# Tuning a nanobody against a Bdellovibrio DUF4156 protein

The target was a DUF4156 domain-containing protein from Bdellovibrio.

Target sequence: MKALVSALLISFVSFSASARSIIPVNTFKDASLNVCPKDIVGCAHTINLDGKKTALAVDEDSRAAEQTINTLIGNAQFHKMKQTAPFTVKGYYTVRGVFPNPTVKRTVFVVLEVSDVKLAR

Starting nanobody, numbered sequentially rather than by an antibody scheme: DVQLQASGGGSVQAGGSLRLSCVASQNVYSMLLVGWYRQVPGSQRERVALISGQSIRYAGSVEGRFTISRDNAKNSIYLQMNNLKPEDSAVYYCRALSGGEYWGQGTQVTVSS

Folding the sequences together gives this model.
């Protein structure tokens, strides 16, 4: 119930120049999230794209996508589901430094848009 | 729900350093996003440093000077701010996305010439 109230406080900022404008955008109609339970330390959420588990990021300037992915995660955690129902996702692959050692690089999928979402009841 | 407590702000001279802390009431590692934002009165709040999933992103104006880090055992995220400049003066807020959206109360950073 509380999740709907906080959306209007999100700030607008510029990050460093993105390679997004030169990287192909992909659409997957049968994507899903693998969701970490709240009580598991060291677990990171991931995304399934054509059956392949991929590191997840959300484009910081795509506020609707950010909120939808966050809602999907919260819904799955509330119902103790490890995986969401399928949805349509649009985004791009890129390589980013990853915590805890940013010199370690990993391919991530950066979510730009989400649609066809089905939430558990 | 997640509660966030920000601390570590203060006044320093240009070229100085500060370390901000944000303690969460729940595990910060499994959140979709944790990070730091800042706001100067009359301006929109801007992103400073984020851990999104596991990937780290910085605003261009702070890259090389600021470092975000995370201590899972303490449910904390930090912002190490080195070589501070007067334009870094702002209220700094921590944020978490973990099914909901949560903000710390803010901590003031003031950098004088």
């Amino acid at each position: 119930m509380k999740a709907l109230v906080s959306a209007l406080l999100i700030s607008f900022v510029s990050f460093s120049a993105s390679a997004r404008s030169i990287i192909p955008v992909n659409t997957f109609k049968d994507a899903s999230l693998n969701v970490c339970p709240k009580d598991i330390v060291g677990c990171a959420h991931t995304i399934n794209l054509d059956g392949k588990k991929t590191a997840l990021a959300v484009d910081e300037d795509s506020r609707a996508a950010e909120q939808t992915i966050n809602t999907l995660i919260g819904n799955a955690q509330f119902h103790k589901m490890k995986q969401t129902a399928p949805f349509t996702v649009k985004g791009y692959y890129t390589v980013r430094g990853v915590f805890p050692n940013p010199t370690v690089k990993r391919t991530v999928f950066v979510v730009l848009e989400v649609s066809d979402v089905k939430l558990a009841r | 729900d997640v509660q966030l407590q920000a601390s570590g702000g203060g006044s320093v001279q240009a070229g100085g350093s500060l370390r901000l802390s944000c303690v969460a009431s729940q595990n910060v590692y499994s959140m979709l996003l944790v990070g730091w934002y800042r706001q100067v009165p009359g301006s929109q709040r801007e992103r400073v440093a984020l851990i999104s999933g596991q990937s780290i992103r910085y605003a261009g104006s702070v890259e090389g000077r600021f470092t975000i880090s995370r201590d899972n055992a303490k449910n904390s995220i930090y912002l190490q701010m080195n070589n501070l400049k007067p334009e870094d003066s702002a209220v700094y807020y921590c944020r978490a996305l973990s099914g909901g959206e949560y903000w710390g109360q803010g901590t003031q950073v003031t950098v004088s010439s």

All structures and outcomes described here came from computation, not from laboratory measurement.

## Mutant 1: R95S/S98K

In the binder's CDR3, R95 formed a salt bridge with target E66, and the S98 backbone hydrogen-bonded to target N70. Swapping both greatly reduced predicted binding relative to the start. No reliable pose emerged, so the cause was uncertain, though serine could not have replaced arginine's charge.

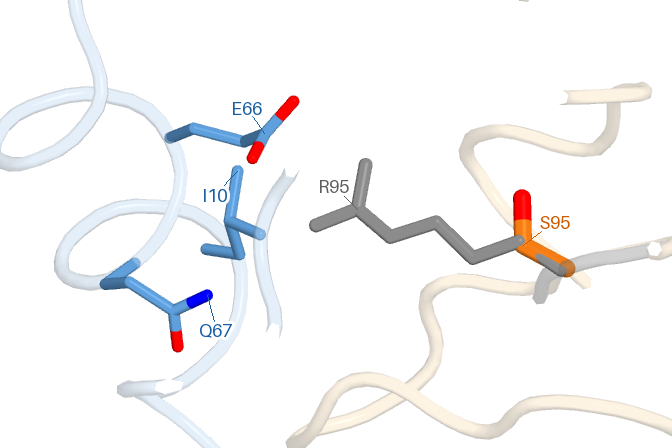
R95S laid onto the earlier pose near target E66 and Q67, with the old side chain gray, the new one orange and target residues blue. These views use one predicted model apiece and draw its polar contacts as dashes; only those that persist from model to model count as bonds in the text.

## Mutant 2: Y29I/L32Q

In CDR1, Y29 rested against target G42 and C43, and L32 against target I69, N70 and I73. The calculation strongly disfavored this pair. The mutant could not be placed with confidence. Polar glutamine may have suited the two target isoleucines poorly, but losing the tyrosine ring could also have mattered.

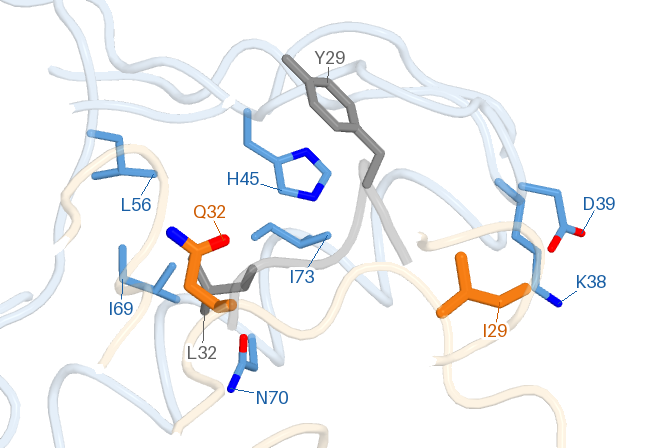
Y29I/L32Q, with target K38, H45, I69, N70 and I73.

## Mutant 3: Y29P/S52T

Binder Y29 lay on target G42 and C43, while S52 in CDR2 only grazed target L56, A57 and V58. The modelled interaction became much weaker. P29 leaned on target K38 instead, and T52 stayed marginal. Proline, which restricts the backbone and has no aromatic ring, was probably a poor substitute for tyrosine.

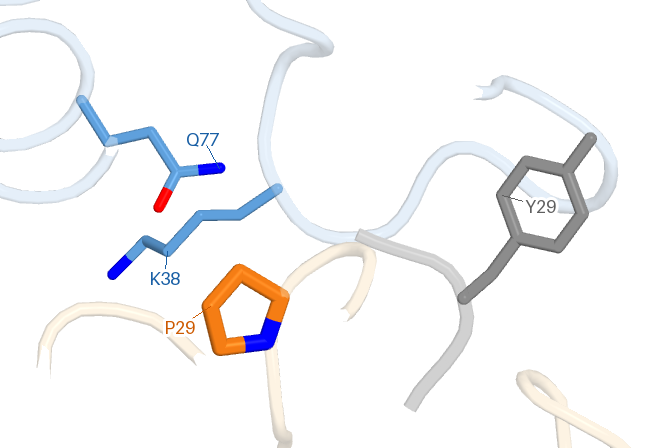
Y29P near target K38 and Q77, with the old binder laid onto the new pose.

## Mutant 4: L97F/S98D

In CDR3, L97 sat against target E66 and N70, next to the backbone bond from binder S98 to that same asparagine. Predicted affinity was far lower after the swaps. There was no dependable pose to inspect. The larger phenylalanine might have crowded the target helix, but the two swaps could not be judged separately.

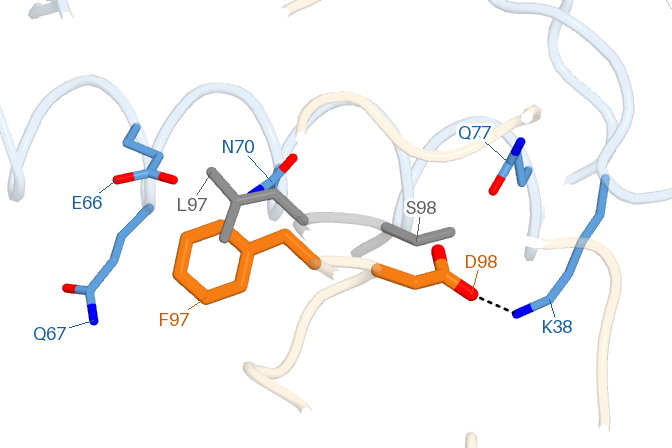
L97F/S98D, with target K38, E66, Q67, N70 and Q77.

## Mutant 5: R57F/S98T

R57 in CDR2 paired with target E60 and lay against the like-charged target R96, while S98 bonded to target N70. Predicted binding fell sharply. F57 found no stable partner, and T98 merely brushed target N70 and Q77. The loss of two polar links probably outweighed a new contact between binder L32 and target V58.

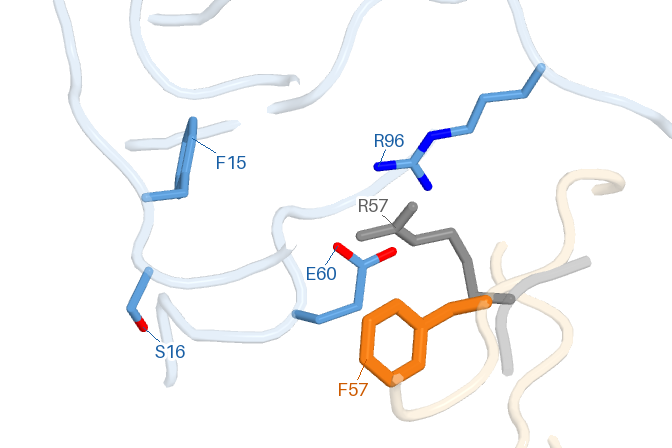
R57F, with target E60 and R96.

## Mutant 6: G100V/E101D

Further along CDR3, the G100 backbone hydrogen-bonded to target N70, which binder E101 scarcely reached. This mutant was heavily disfavored by the calculation. Both new residues only skimmed N70, although binder L32 again gained target V58. Branched valine may have prevented a backbone shape that glycine allowed.

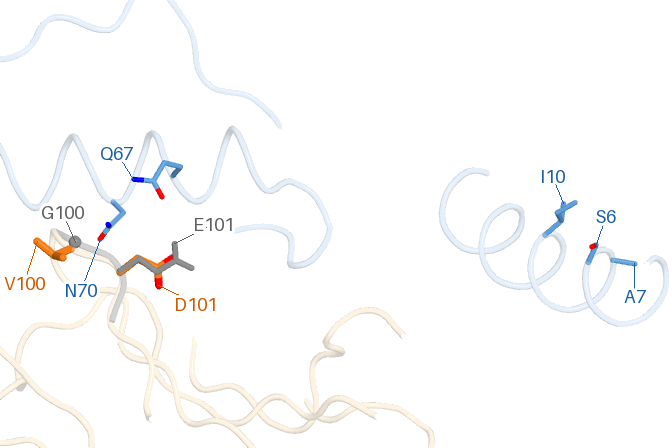
G100V/E101D, with target Q67 and N70.

## Mutant 7: L32I/L50R

Binder L32 touched target I69, N70 and I73, and L50 in CDR2 had slight contact with target E60. The swaps left predicted affinity much lower. Yet I32 kept those partners and added target H45, while R50 bonded to the backbone of target E60 and formed a salt bridge with target E66. The contacts did not explain the loss.

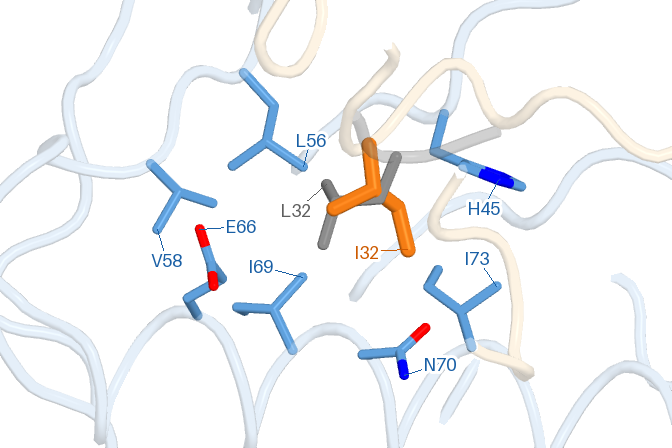
L32I, with target H45, I69, N70 and I73.

## Mutant 8: L33N/S98D

L33 in CDR1 hardly reached target E66, and S98 held target N70 through its backbone. Predicted binding improved, and this mutant replaced the start as the running best.

N33 hydrogen-bonded to target E66 and the backbone of target V58. D98 kept the N70 bond and added a salt bridge to target K38. Elsewhere, binder L32 gained target V58, and target E60 engaged framework Y37 while losing its hydrogen bond with binder R47 and its salt bridge with binder R57. Both swaps seemed to give polar target groups suitable partners, so neither could take sole credit.

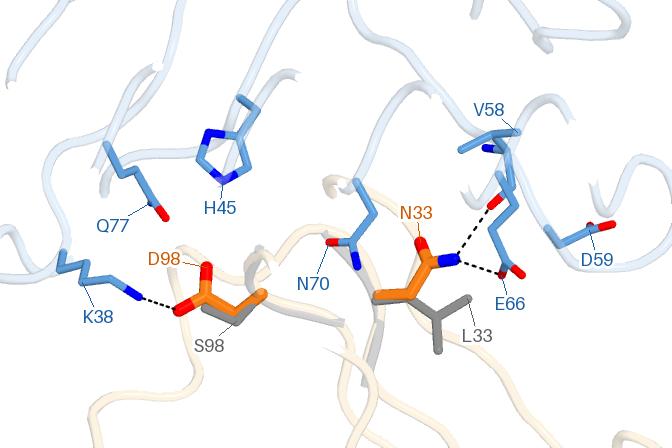
L33N/S98D, with target K38, V58, E66 and N70.

## Mutant 9: I56L/D98T

In the running best, now carrying L33N/S98D, I56 of CDR2 paired backbone to backbone with target G97 and touched target V98, F99 and P102. D98 held target K38 and N70. The modelled interaction weakened greatly. L56 preserved the old contacts, but T98 lost both the salt bridge and the backbone bond, and binder Y37 let go of target E60. As in mutant 5, threonine at 98 was a plausible culprit.

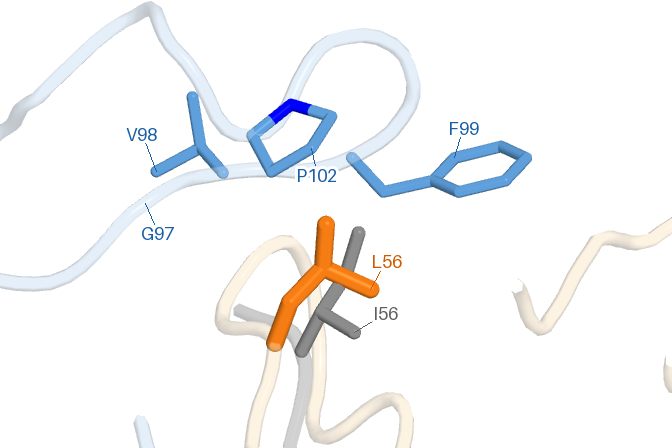
I56L, with target G97, V98, F99 and P102.

## Mutant 10: L32D/R95D

Binder L32 nestled among target V58, I69, N70 and I73, and R95 formed salt bridges with target E60 and E66. With aspartate at both positions, predicted affinity dropped far below that of the running best. No trustworthy pose was found. Placing one negative charge in a hydrophobic patch and another beside two glutamates was probably costly.

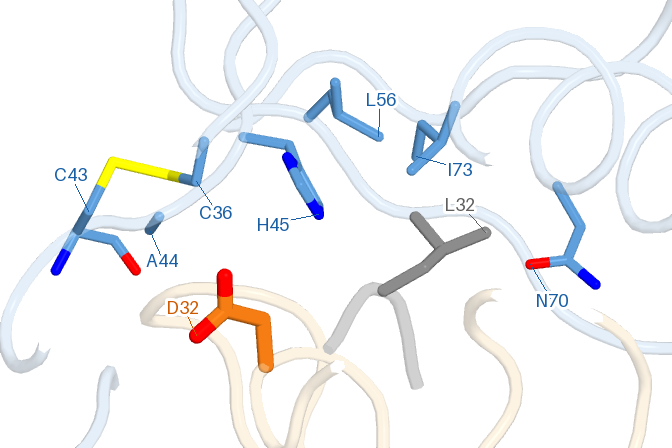
L32D laid onto the earlier pose, with target H45, L56, N70 and I73.

## Mutant 11: S30G/L97F

S30 in CDR1 hydrogen-bonded to target H45 and the backbone of target I40, while L97 lay on target E66 and N70. The calculation disfavored the pair by a wide margin. The binder's placement was again uncertain, as in the earlier mutant with L97F. That cast suspicion on phenylalanine, although glycine could also have loosened CDR1.

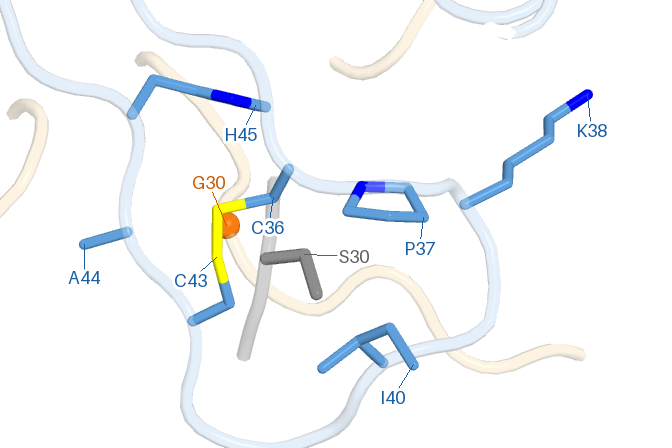
S30G, with target K38, I40 and H45.

## Mutant 12: I56F/R57E

Binder I56 ran alongside target G97 to F99 and touched P102. Its neighbor R57 formed salt bridges with target D59 and D61, close to target R96. Predicted binding was greatly reduced. F56 kept the same partners and E57 paired with R96, but the bridges to D59 and D61 vanished, including those from binder R47. Complementing the acidic loop apparently mattered more than relieving one repulsion.

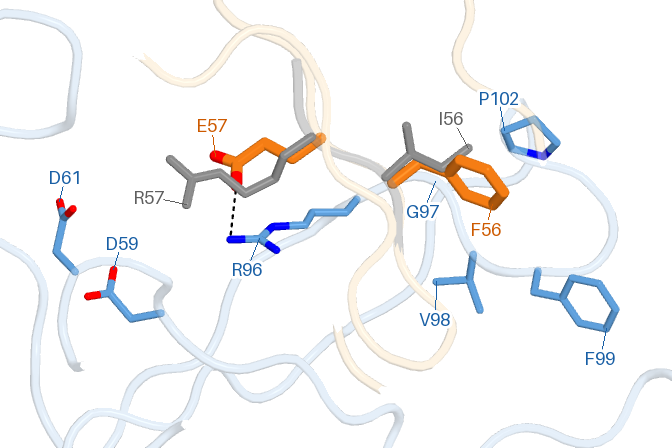
I56F/R57E, with target D59, D61, R96, G97 and F99.

## Mutant 13: L97H/G100Y

In CDR3, L97 contacted target E66 and N70, and the G100 backbone bonded to N70. The result was a much weaker modelled interaction. The pose shifted: H97 made hydrogen bonds to N70, Y100 had no lasting contact, and binder N33 lost its bond to target V58. Together with mutant 6, this suggested that position 100 tolerated bulk poorly.

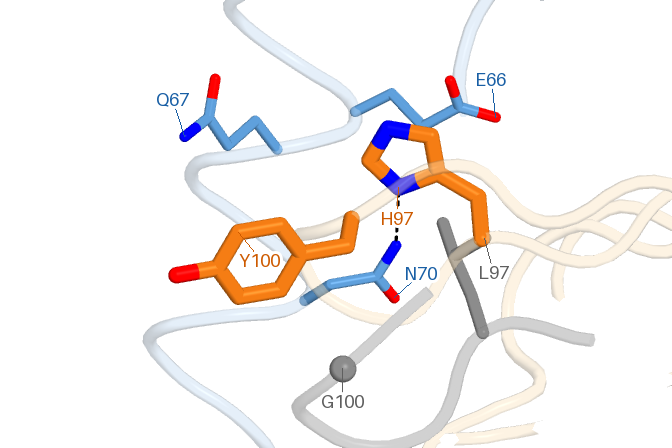
L97H/G100Y, with target E66, Q67 and N70.

## Mutant 14: S52A/R57Y

In the running best, S52 touched target A57 and bonded to the backbone of target V58, while R57 bridged to target D59 and D61. Predicted affinity came out far lower. A52 only grazed target L56, and Y57 settled on no partner. Removing both the serine hydroxyl and the positive charge likely loosened CDR2's hold on this loop.

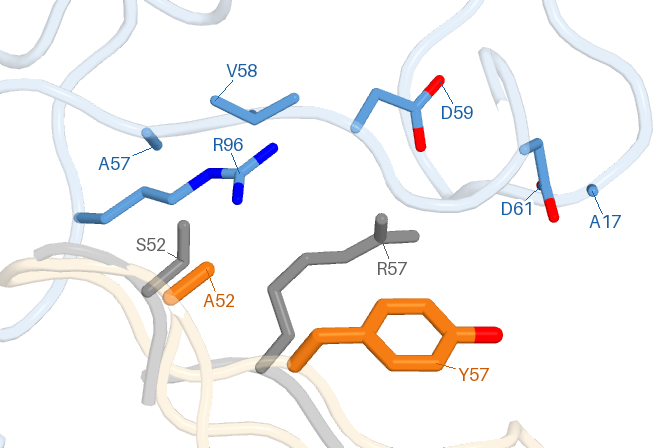
S52A/R57Y, with target A57, V58, D59, D61 and R96.

## Mutant 15: Y29R/E101Y

Binder Y29 rested on target G42, and E101 had a salt bridge to target R63 and a hydrogen bond to target Q67. These swaps cut predicted binding severely. In a shifted pose, R29 bonded to target T71, while Y101 lay on R63 and bonded to the backbone of target E60. Binder S30 lost its bond to target H45, and L32 left target I73, so the new contacts probably failed to make up for displacing CDR1.

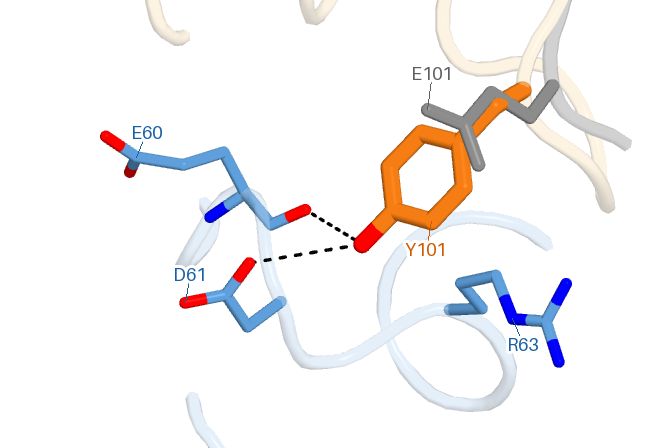
E101Y near target E60, D61 and R63, with the old binder laid onto the new pose.

## Mutant 16: Q26R/L50D

Q26 in CDR1 made only glancing contact with target K38, and L50 lay against target D59. The calculation favored this mutant, which became the running best.

R26 rested on target D39, but each new residue also sat near a like charge: R26 by target K38, and D50 by target E60. Binder L32 gained target L56, and R57 regained its salt bridge to E60. Binder N33 traded both hydrogen bonds for packing against target V58, and Y37 lost its hydrogen bond to E60. The local contacts did not clearly explain the gain, which may have come from the wider rearrangement.

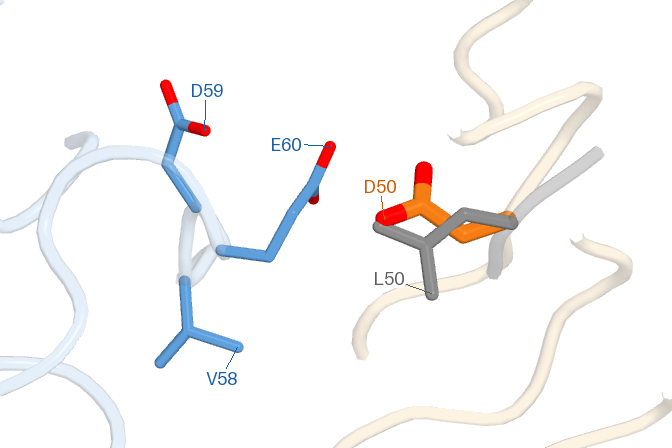
L50D, with target V58, D59 and E60.

## The final design

The best design overall carried Q26R/L33N/L50D/S98D. Its predicted binding was far better than that of the start, and its interface was modelled with confidence.

Final sequence: DVQLQASGGGSVQAGGSLRLSCVASRNVYSMLNVGWYRQVPGSQRERVADISGQSIRYAGSVEGRFTISRDNAKNSIYLQMNNLKPEDSAVYYCRALDGGEYWGQGTQVTVSS

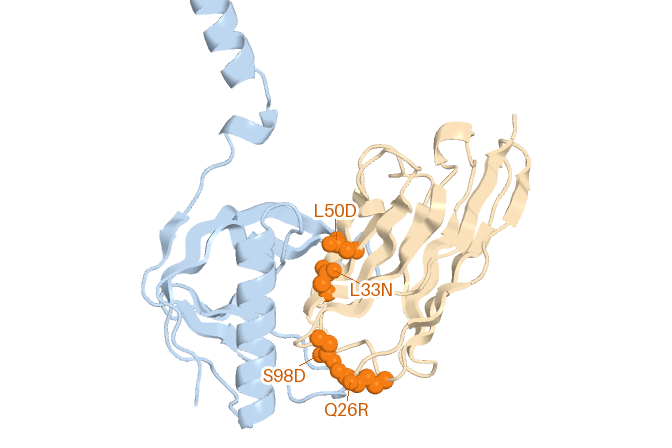
The whole final complex, with the target pale blue, the binder pale orange and the side chains that differ from the start as orange spheres.

## What this target wants from a binder

Every mutant carried two swaps, so preferences at single positions are inferences.

Along the target helix from R63 to I73, the predictions favored binder leucines at 32 and 97, arginine at 95 facing target E66, and glutamate at 101 facing target R63. Binder G99 and G100 offered their backbones to target N70.

At the target loop from K38 to H45, they favored an aromatic Y29, a small polar S30 and an acidic D98 paired with target K38. Near the target's acidic D59 to D61 stretch, they favored positive R47 and R57, with small polar residues at 33 and 52 alongside. Binder Q54 and I56 supplied backbone bonds to target F99 and G97. R26 and D50 were favored together, for unclear reasons.

The predictions argued against polar or charged residues at binder position 32, rings at 97, threonine at 98, bulk at 100, and removing Y29, R57 or R95. New contacts alone were a poor guide, since several mutants gained them while predicted binding fell.